Researcher: The target is a DUF3622 domain-containing protein from Gammaproteobacteria.

Target sequence: MATSKKYNFKIKQDGATWSTKITRRVSSQRTVISKKQDGFASEAEAQAWGEKEIALFLENLSARNKRRSKPRTEN

Starting nanobody, numbered sequentially along the chain: QVQLVESGGGLVQTGGSLRLSCAASGRTSSVYLMGWFRQAPGKEREFVSSIFLLFGTTFYANSVKGRFTISRDNAKNTVYLQMNSLKAEDTAVYYCAALDLSSPPAVGSMSYAYWGQGTQVTVSS

Predicted starting complex, target first:
């Protein structure tokens, strides 16, 4: 349940390095790659990048929505 | 910016259990990773466990795997460390640590941006 949200990421080891792909589900049967990063030295670094990128996206969306719910100033 | 307060330390016998809590306050909305470290007298601080707050993914040091469980309550901005089957070698000051979105991803134990004051755990025979 906790990981059924539209945005997710997957990490993979490729030899001595790790990579992360950010994925977005666009329909019940279709998922696309939104962003990726290769060359992490460890699993923990790859995990942290994925977690941070999605947290940053959600934070930016929330901040944008908060500004839109308040009256605009003319300056 | 982020303050961390540990609680739940104390004296316990070998084989016993303790539950540590770390409550985060301040600018907590950008905190995405919390973890536990420990330092025994005369030793360097070492990683114990961590949890990523968005998806709940956990990591553990090999020495505590199977005995310790990290968990979170995002509504309370609190993480917990359930410590079971305690051994004398678990005696240490336990520190809570946190990382926010303005910091680079964690690389090693000393990359965390915020640290608590620590709570003493003593395991006696």
């Amino acid at each position: 349940m906790a990981t059924s949200k539209k945005y997710n990421f997957k990490i993979k080891q490729d030899g001595a390095t790790w990579s992360t792909k950010i994925t977005r589900r666009v329909s019940s049967q279709r998922t696309v790659i939104s962003k990726k990063q290769d060359g992490f030295a460890s699993e923990a670094e790859a995990q942290a990048w994925g977690e941070k990128e999605i947290a940053l996206f959600l934070e930016n969306l929330s901040a944008r929505n908060k500004r839109r719910s308040k009256p605009r100033t003319e300056n | 910016q982020v303050q961390l307060v540990e609680s739940g330390g104390g004296l316990v016998q070998t084989g016993g259990s303790l539950r540590l809590s770390c409550a985060a306050s301040g600018r907590t909305s950008s905190v995405y990773l919390m973890g536990w470290f420990r330092q025994a007298p005369g030793k360097e601080r070492e990683f114990v466990s961590s949890i990523f707050l968005l998806f709940g993914t956990t990591f553990y040091a090999n020495s505590v795997k199977g005995r310790f469980t990290i968990s979170r309550d995002n509504a309370k901005n609190t993480v917990y460390l359930q410590m079971n089957s305690l051994k004398a070698e678990d005696t240490a000051v336990y520190y809570c640590a946190a990382l926010d979105l303005s910091s680079p991803p964690a690389v090693g134990s000393m990359s965390y941006a915020y640290w608590g004051q620590g709570t003493q755990v003593t395991v006696s025979s």

Modeller: All structures and binding changes here are computed predictions, with nothing measured in the lab.

Researcher: What is the expected affinity change for the p.Leu101Asn variant?

Modeller: A predicted decrease. This puts a polar amide in place of a hydrophobic CDR3 side chain. Neither version docks reliably, so contacts can't explain the drop. The starting nanobody remains the parent sequence.

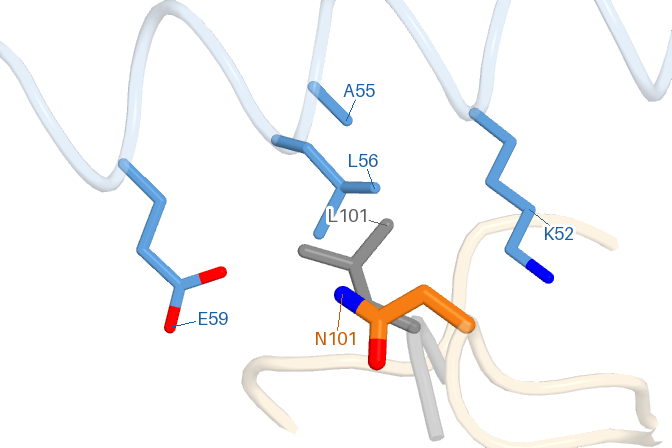
p.Leu101Asn near target Lys52, Ala55, Leu56 and Glu59, with the old side chain gray, the new one orange and target residues blue. The close-ups each come from a single predicted structure, whose polar contacts are dashed; the description keeps to bonds found in a majority of the models.

Researcher: Compared with the parent sequence, does p.Phe55Pro improve binding?

Modeller: No, predicted binding declines. Proline removes an aromatic ring and restricts the CDR2 backbone, but with both placements uncertain, the cause is unclear.

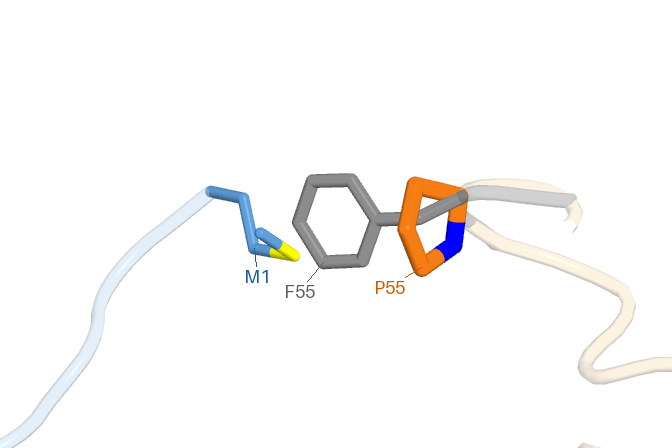
p.Phe55Pro near target Met1, with the old binder laid onto the new pose.

Researcher: What's the binding outcome of p.Leu33Gly with p.Leu54Tyr?

Modeller: A predicted improvement, and both are carried forward. The nanobody now has a defined pose. In CDR2, Tyr54 rests against the target's Lys5, Ile54 and Leu58, and its backbone hydrogen-bonds to Lys5. Gly33, in CDR1, makes no consistent contact but might give the loops room, so neither gets sole credit.

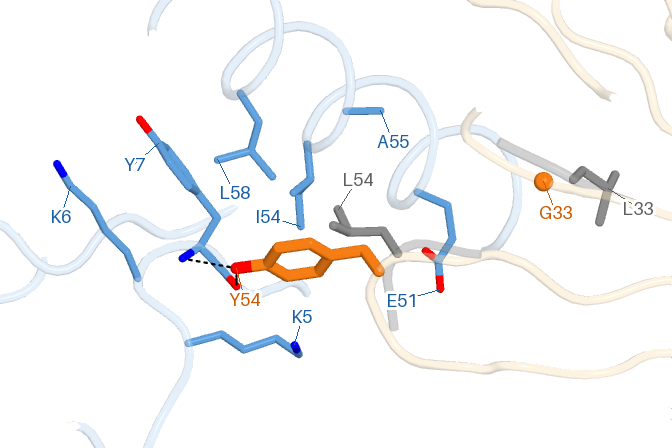
p.Leu54Tyr and p.Leu33Gly, with target Lys5, Tyr7, Glu51, Ile54 and Leu58.

Researcher: Is p.Tyr32Ser with p.Pro105Asn an improvement or a regression?

Modeller: A large predicted regression. In the parent sequence, CDR1's Tyr32 lies on the target's helical Glu51, Lys52 and Ala55, while CDR3's Pro105 grazes Lys52. The variant has no dependable pose. Losing the ring's broad surface or proline's stiffness could be responsible.

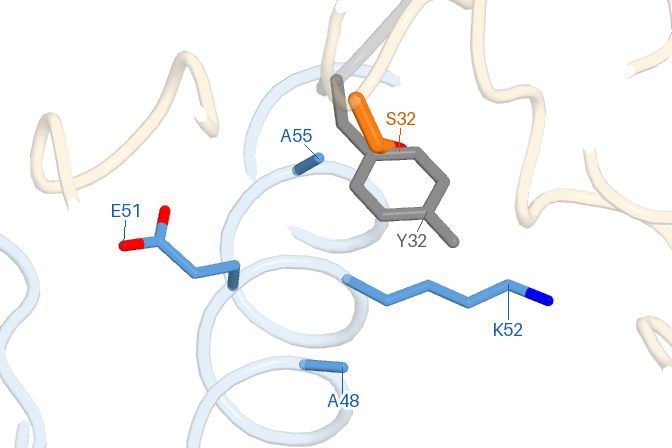
p.Tyr32Ser laid onto the earlier design's pose, beside target Glu51, Lys52 and Ala55.

Researcher: What affinity change is expected from p.Ser103Gln with p.Pro104Tyr?

Modeller: None to speak of, so the parent sequence stays. In CDR3, Gln103 loses serine's backbone hydrogen bond to target Lys52, while Tyr104 packs against that lysine, which proline only brushed. Contacts shift both ways in CDR2 too, so gains and losses may cancel.

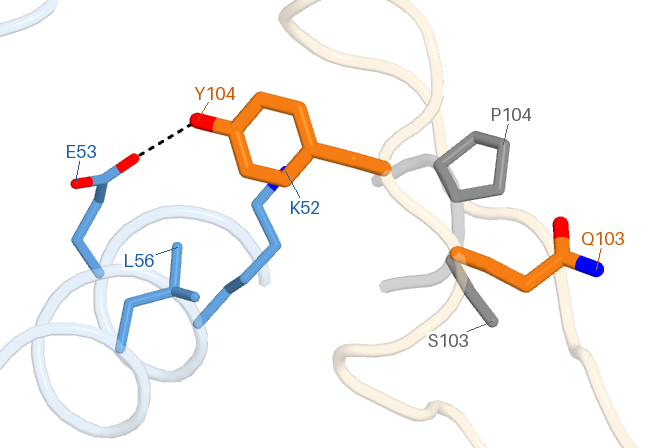
p.Pro104Tyr and p.Ser103Gln, with target Lys52, Glu53 and Leu56.

Researcher: Does p.Thr57Pro with p.Leu101Phe bind better than the parent sequence?

Modeller: No, predicted binding falls sharply, and the docking becomes uncertain. CDR2's Thr57 hydrogen-bonds to target Gln47 and Glu51, which proline's side chain cannot do. Leu101 fits against target Lys52, Ala55, Leu56 and Glu59, where a rigid ring may be too bulky. Either could be the cause.

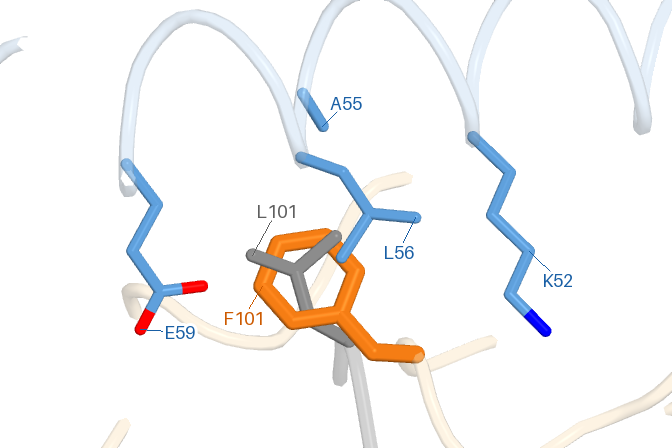
p.Leu101Phe, with target Lys52, Ala55, Leu56 and Glu59.

Researcher: What's the outcome of p.Leu101Met?

Modeller: No meaningful predicted shift, and leucine stays. Methionine still covers the target's Ala55, Leu56 and Glu59, though the Lys52 contact and some CDR2 contacts disappear. A flexible hydrophobic chain seems an adequate substitute on this helical patch.

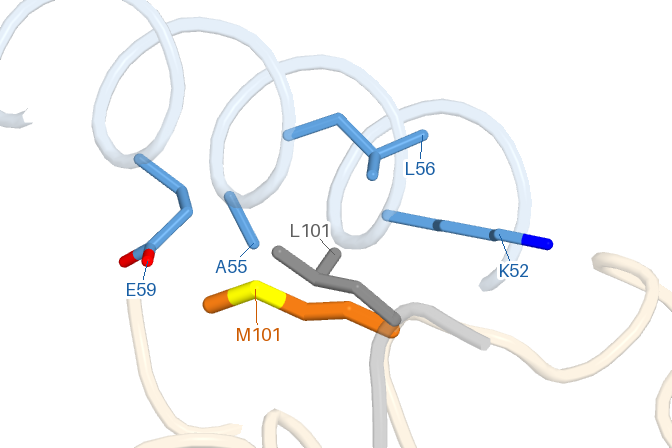
p.Leu101Met, with target Lys52, Ala55, Leu56 and Glu59.

Researcher: Is p.Tyr32Glu an improvement or a regression?

Modeller: Neither; it is predicted to be on par and isn't adopted. Glutamate gives up the ring's contacts with target Glu51 and Ala55, but stays against Lys52 and forms a salt bridge with it. The nanobody also docks differently, so this is more than a local exchange.

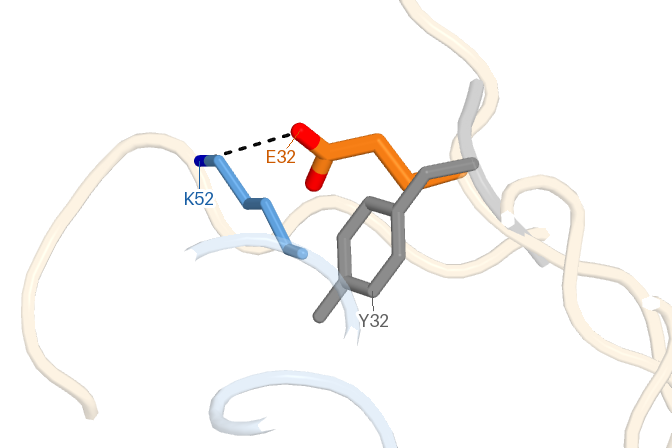
p.Tyr32Glu beside target Lys52, with the old binder laid onto the new pose.

Researcher: What is the expected affinity change for p.Tyr54Asp with p.Thr57Ser?

Modeller: A large predicted decrease, with no reliable placement. Aspartate replaces a ring lying on the target's hydrophobic Ile54 and Leu58 with a short, charged group, plausibly a poor match. Serine keeps threonine's hydroxyl but lacks a methyl that may help it pack against target Gln47. Their effects can't be separated.

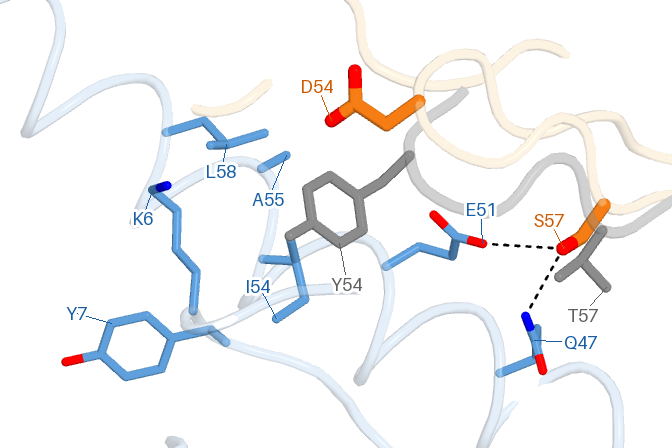
p.Tyr54Asp and p.Thr57Ser, with target Gln47, Glu51, Ile54 and Leu58.

Researcher: Against the parent sequence, does p.Tyr32Glu with p.Val107Leu improve binding?

Modeller: No, predicted binding declines steeply and the pose is unresolved. Glu32 alone is tolerated, which points to Leu107, by itself or in combination. Val107, in CDR3, has no stable target contact in this parent sequence, so the contacts don't reveal why.

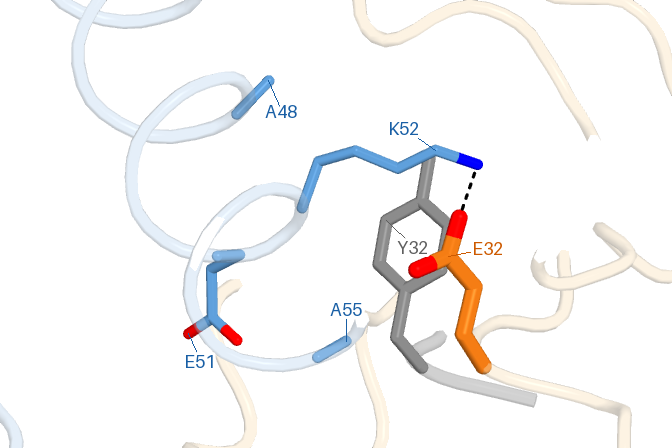
p.Tyr32Glu, with target Ala48, Glu51, Lys52 and Ala55.

Researcher: What's the binding outcome of p.Ser30Arg with p.Phe55Tyr?

Modeller: A large predicted improvement, giving a new parent sequence. In CDR1, Arg30 forms a salt bridge with target Glu59, which serine hardly reached. Phe55 already lay against the target's strand at Asn8 and Phe9. Tyr55, with its added hydroxyl, keeps the packing on Lys5 and Phe9 and hydrogen-bonds to Asn8 and the Phe9 backbone. The backbones of binder residues 54 and 55 also bond to target Glu51, while Thr57 stops doing so. Both substitutions plausibly contribute.

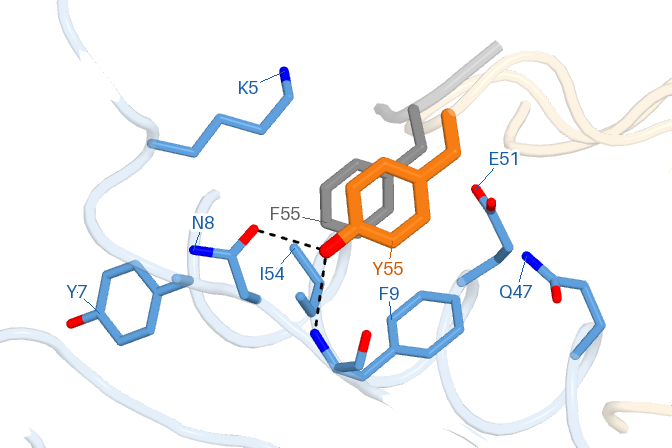
p.Phe55Tyr, with target Lys5, Asn8, Phe9 and Glu51.

Researcher: Is p.Tyr54Phe with p.Pro105Leu an improvement or a regression?

Modeller: A large predicted regression, leaving the docking unsettled. Tyr54 now hydrogen-bonds to the backbone of target Tyr7, and phenylalanine lacks the hydroxyl for that. Pro105 rests on target Trp49 and may also shape CDR3, so either loss could matter.

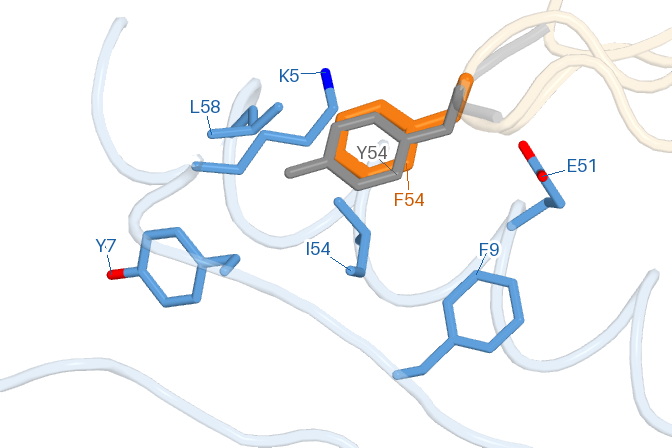
p.Tyr54Phe laid onto the earlier design's pose, near target Lys5, Tyr7 and Ile54.

Researcher: What affinity change is expected from p.Tyr55Phe with p.Ser102Pro?

Modeller: A large predicted decrease. Phe55 packs against target Lys5, Glu51 and Ile54, but the hydrogen bonds to Asn8 and Phe9 vanish. CDR3's Pro102 makes fuller contact with target Lys52 than serine did, and new hydrogen bonds appear elsewhere. The lost strand bonds may outweigh these, though proline could carry its own cost.

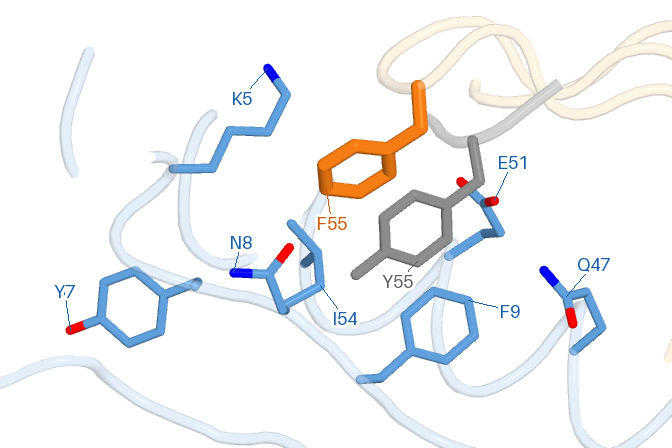
p.Tyr55Phe, with target Lys5, Asn8, Phe9, Glu51 and Ile54.

Researcher: Does p.Tyr54Leu with p.Tyr55Phe improve on the parent sequence?

Modeller: No, predicted binding is far weaker. Leu54 touches target Ile54 and Leu58, and Phe55 touches target Phe9 and Glu51, but neither retains its hydrogen bonds. Packing alone seems insufficient here, even with Arg30 still in the sequence.

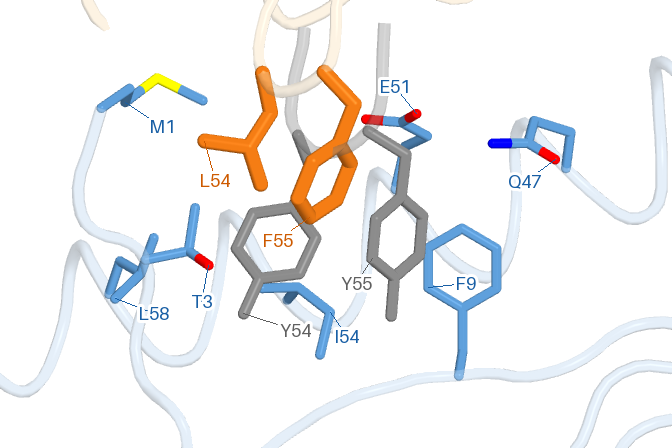
p.Tyr55Phe and p.Tyr54Leu, with target Phe9, Glu51, Ile54 and Leu58.

Researcher: What's the outcome of p.Tyr55Gly with p.Leu101Ile?

Modeller: A predicted reduction. Gly55 keeps the backbone bond to target Glu51 but has no side chain to reach the strand. Ile101 covers target Ala55, Leu56 and Glu59 without leucine's backbone bond to Lys52. Binder Ser29 now bonds to Glu59, and Arg30's salt bridge is gone. The contacts don't explain why this costs less than the Phe55 variants.

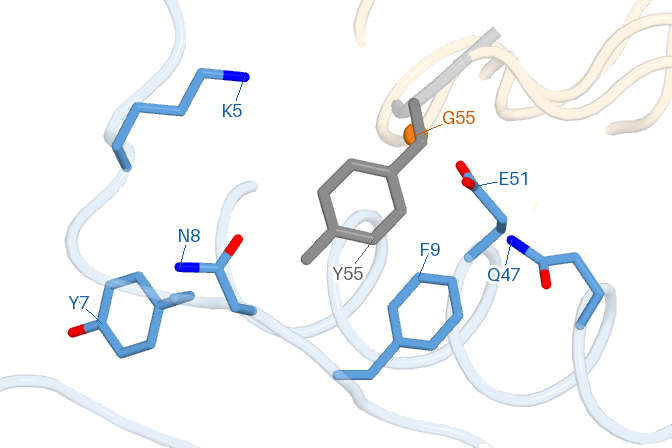
p.Tyr55Gly, with target Lys5, Asn8, Phe9 and Glu51.

Researcher: Is p.Leu53Asp with p.Tyr55Lys an improvement or a regression?

Modeller: Neither; predicted binding is level, so the parent sequence stays. Lys55 reproduces tyrosine's hydrogen bonds to target Asn8, the Phe9 backbone and Glu51, and still packs against Phe9. That suggests reach and a hydrogen-bond donor matter more than aromaticity. CDR2's Asp53 adds a backbone bond to Glu51, which leucine only skimmed, and might offset some loss.

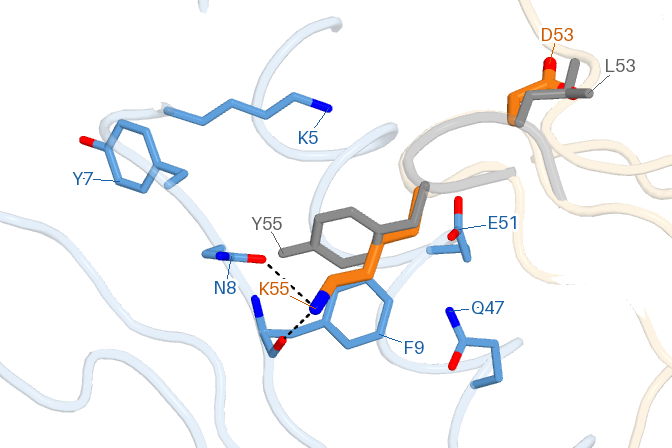
p.Tyr55Lys and p.Leu53Asp, with target Asn8, Phe9 and Glu51.

Researcher: What is the expected affinity change for p.Ala106Gly?

Modeller: A predicted increase, and this becomes the parent sequence. Ala106, in CDR3, only brushes target Ala48, and glycine makes no lasting contact, so no new interaction at this position explains it. Perhaps the extra backbone freedom lets the loop settle better.

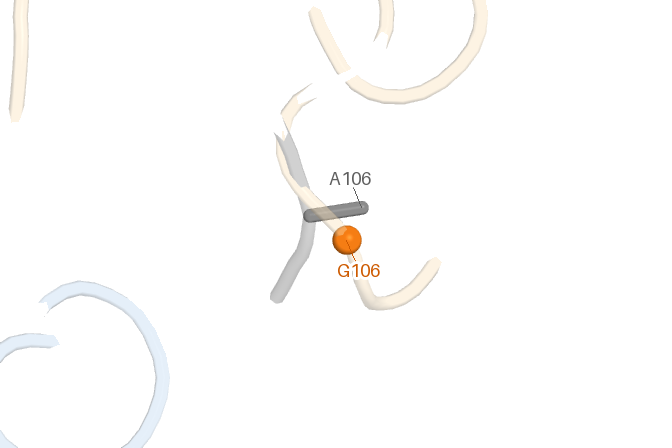
p.Ala106Gly, with no target residue close enough to be drawn.

Researcher: Compared with that parent sequence, does p.Leu53Tyr improve binding?

Modeller: No, predicted binding is on a par, and leucine stays. Both residues make only glancing contact with target Glu51, so the ring apparently finds nothing more to engage.

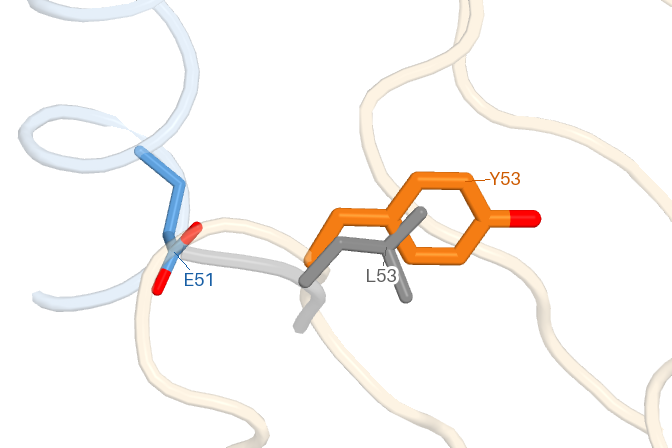
p.Leu53Tyr beside target Glu51.

Researcher: What's the binding outcome of p.Tyr32Arg with p.Phe59Val?

Modeller: A large predicted reduction, with no trustworthy pose. Tyr32 lies on target Glu51 and Lys52, and arginine might be repelled by that lysine. CDR2's Phe59 spans the target's helical Glu43, Ala44 and Gln47, which the smaller valine probably cannot cover. Neither substitution is isolated.

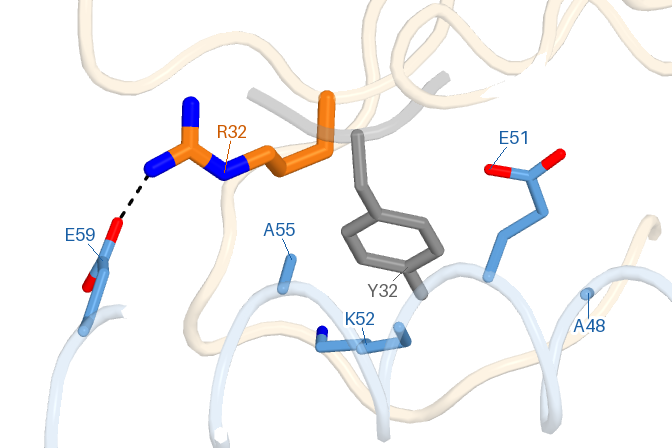
p.Tyr32Arg, with target Ala48, Glu51, Lys52, Ala55 and Glu59.

Researcher: Which design is best overall?

Modeller: The one carrying p.Ser30Arg, p.Leu33Gly, p.Leu54Tyr, p.Phe55Tyr and p.Ala106Gly. Its modelled interface is confident, and its predicted binding is far better than the starting nanobody's.

Final sequence: QVQLVESGGGLVQTGGSLRLSCAASGRTSRVYGMGWFRQAPGKEREFVSSIFLYYGTTFYANSVKGRFTISRDNAKNTVYLQMNSLKAEDTAVYYCAALDLSSPPGVGSMSYAYWGQGTQVTVSS

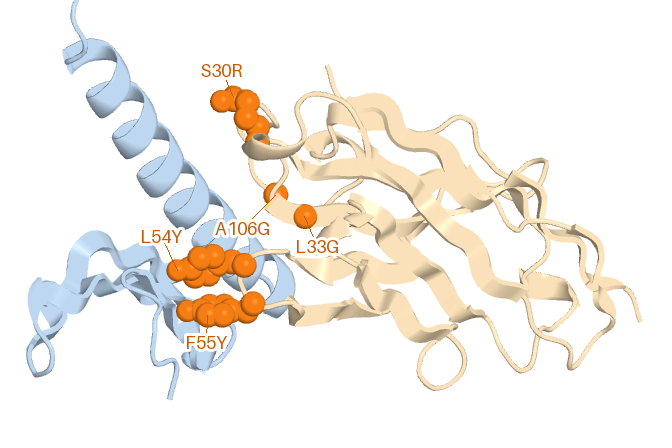
The whole final complex, with the target pale blue, the binder pale orange and side chains that differ from the start as orange spheres.

Researcher: What does this target want from a binder?

Modeller: The predictions favor a binder that covers the helical surface from Glu43 to Glu59 and hydrogen-bonds to the neighboring strand at Tyr7 to Phe9. CDR2 does much of this. Binder position 54 favors tyrosine, combining packing with a bond to the target's Tyr7 backbone. Position 55 favors a long donor that reaches Asn8 and Phe9: tyrosine, or lysine alongside Asp53. Both positions hold target Glu51 through their backbones.

Along the helical surface, the favored binder has aromatic Tyr32, Phe52 and Phe59, with Thr57 bonding to target Gln47 and Arg30 pairing with target Glu59. In CDR3, leucine or methionine at 101 covers target Ala55 and Leu56, the Ser103 backbone bonds to target Lys52, and Val107 meets target Ala44 and Glu45. Glycine is preferred to alanine at 106 and accompanies a gain at 33.

The predictions argue against purely hydrophobic side chains at binder positions 54 and 55, and against Pro55 or Asn101. Replacing Thr57, Phe59, Pro105 or Val107 also looks risky, though that evidence comes only from paired substitutions.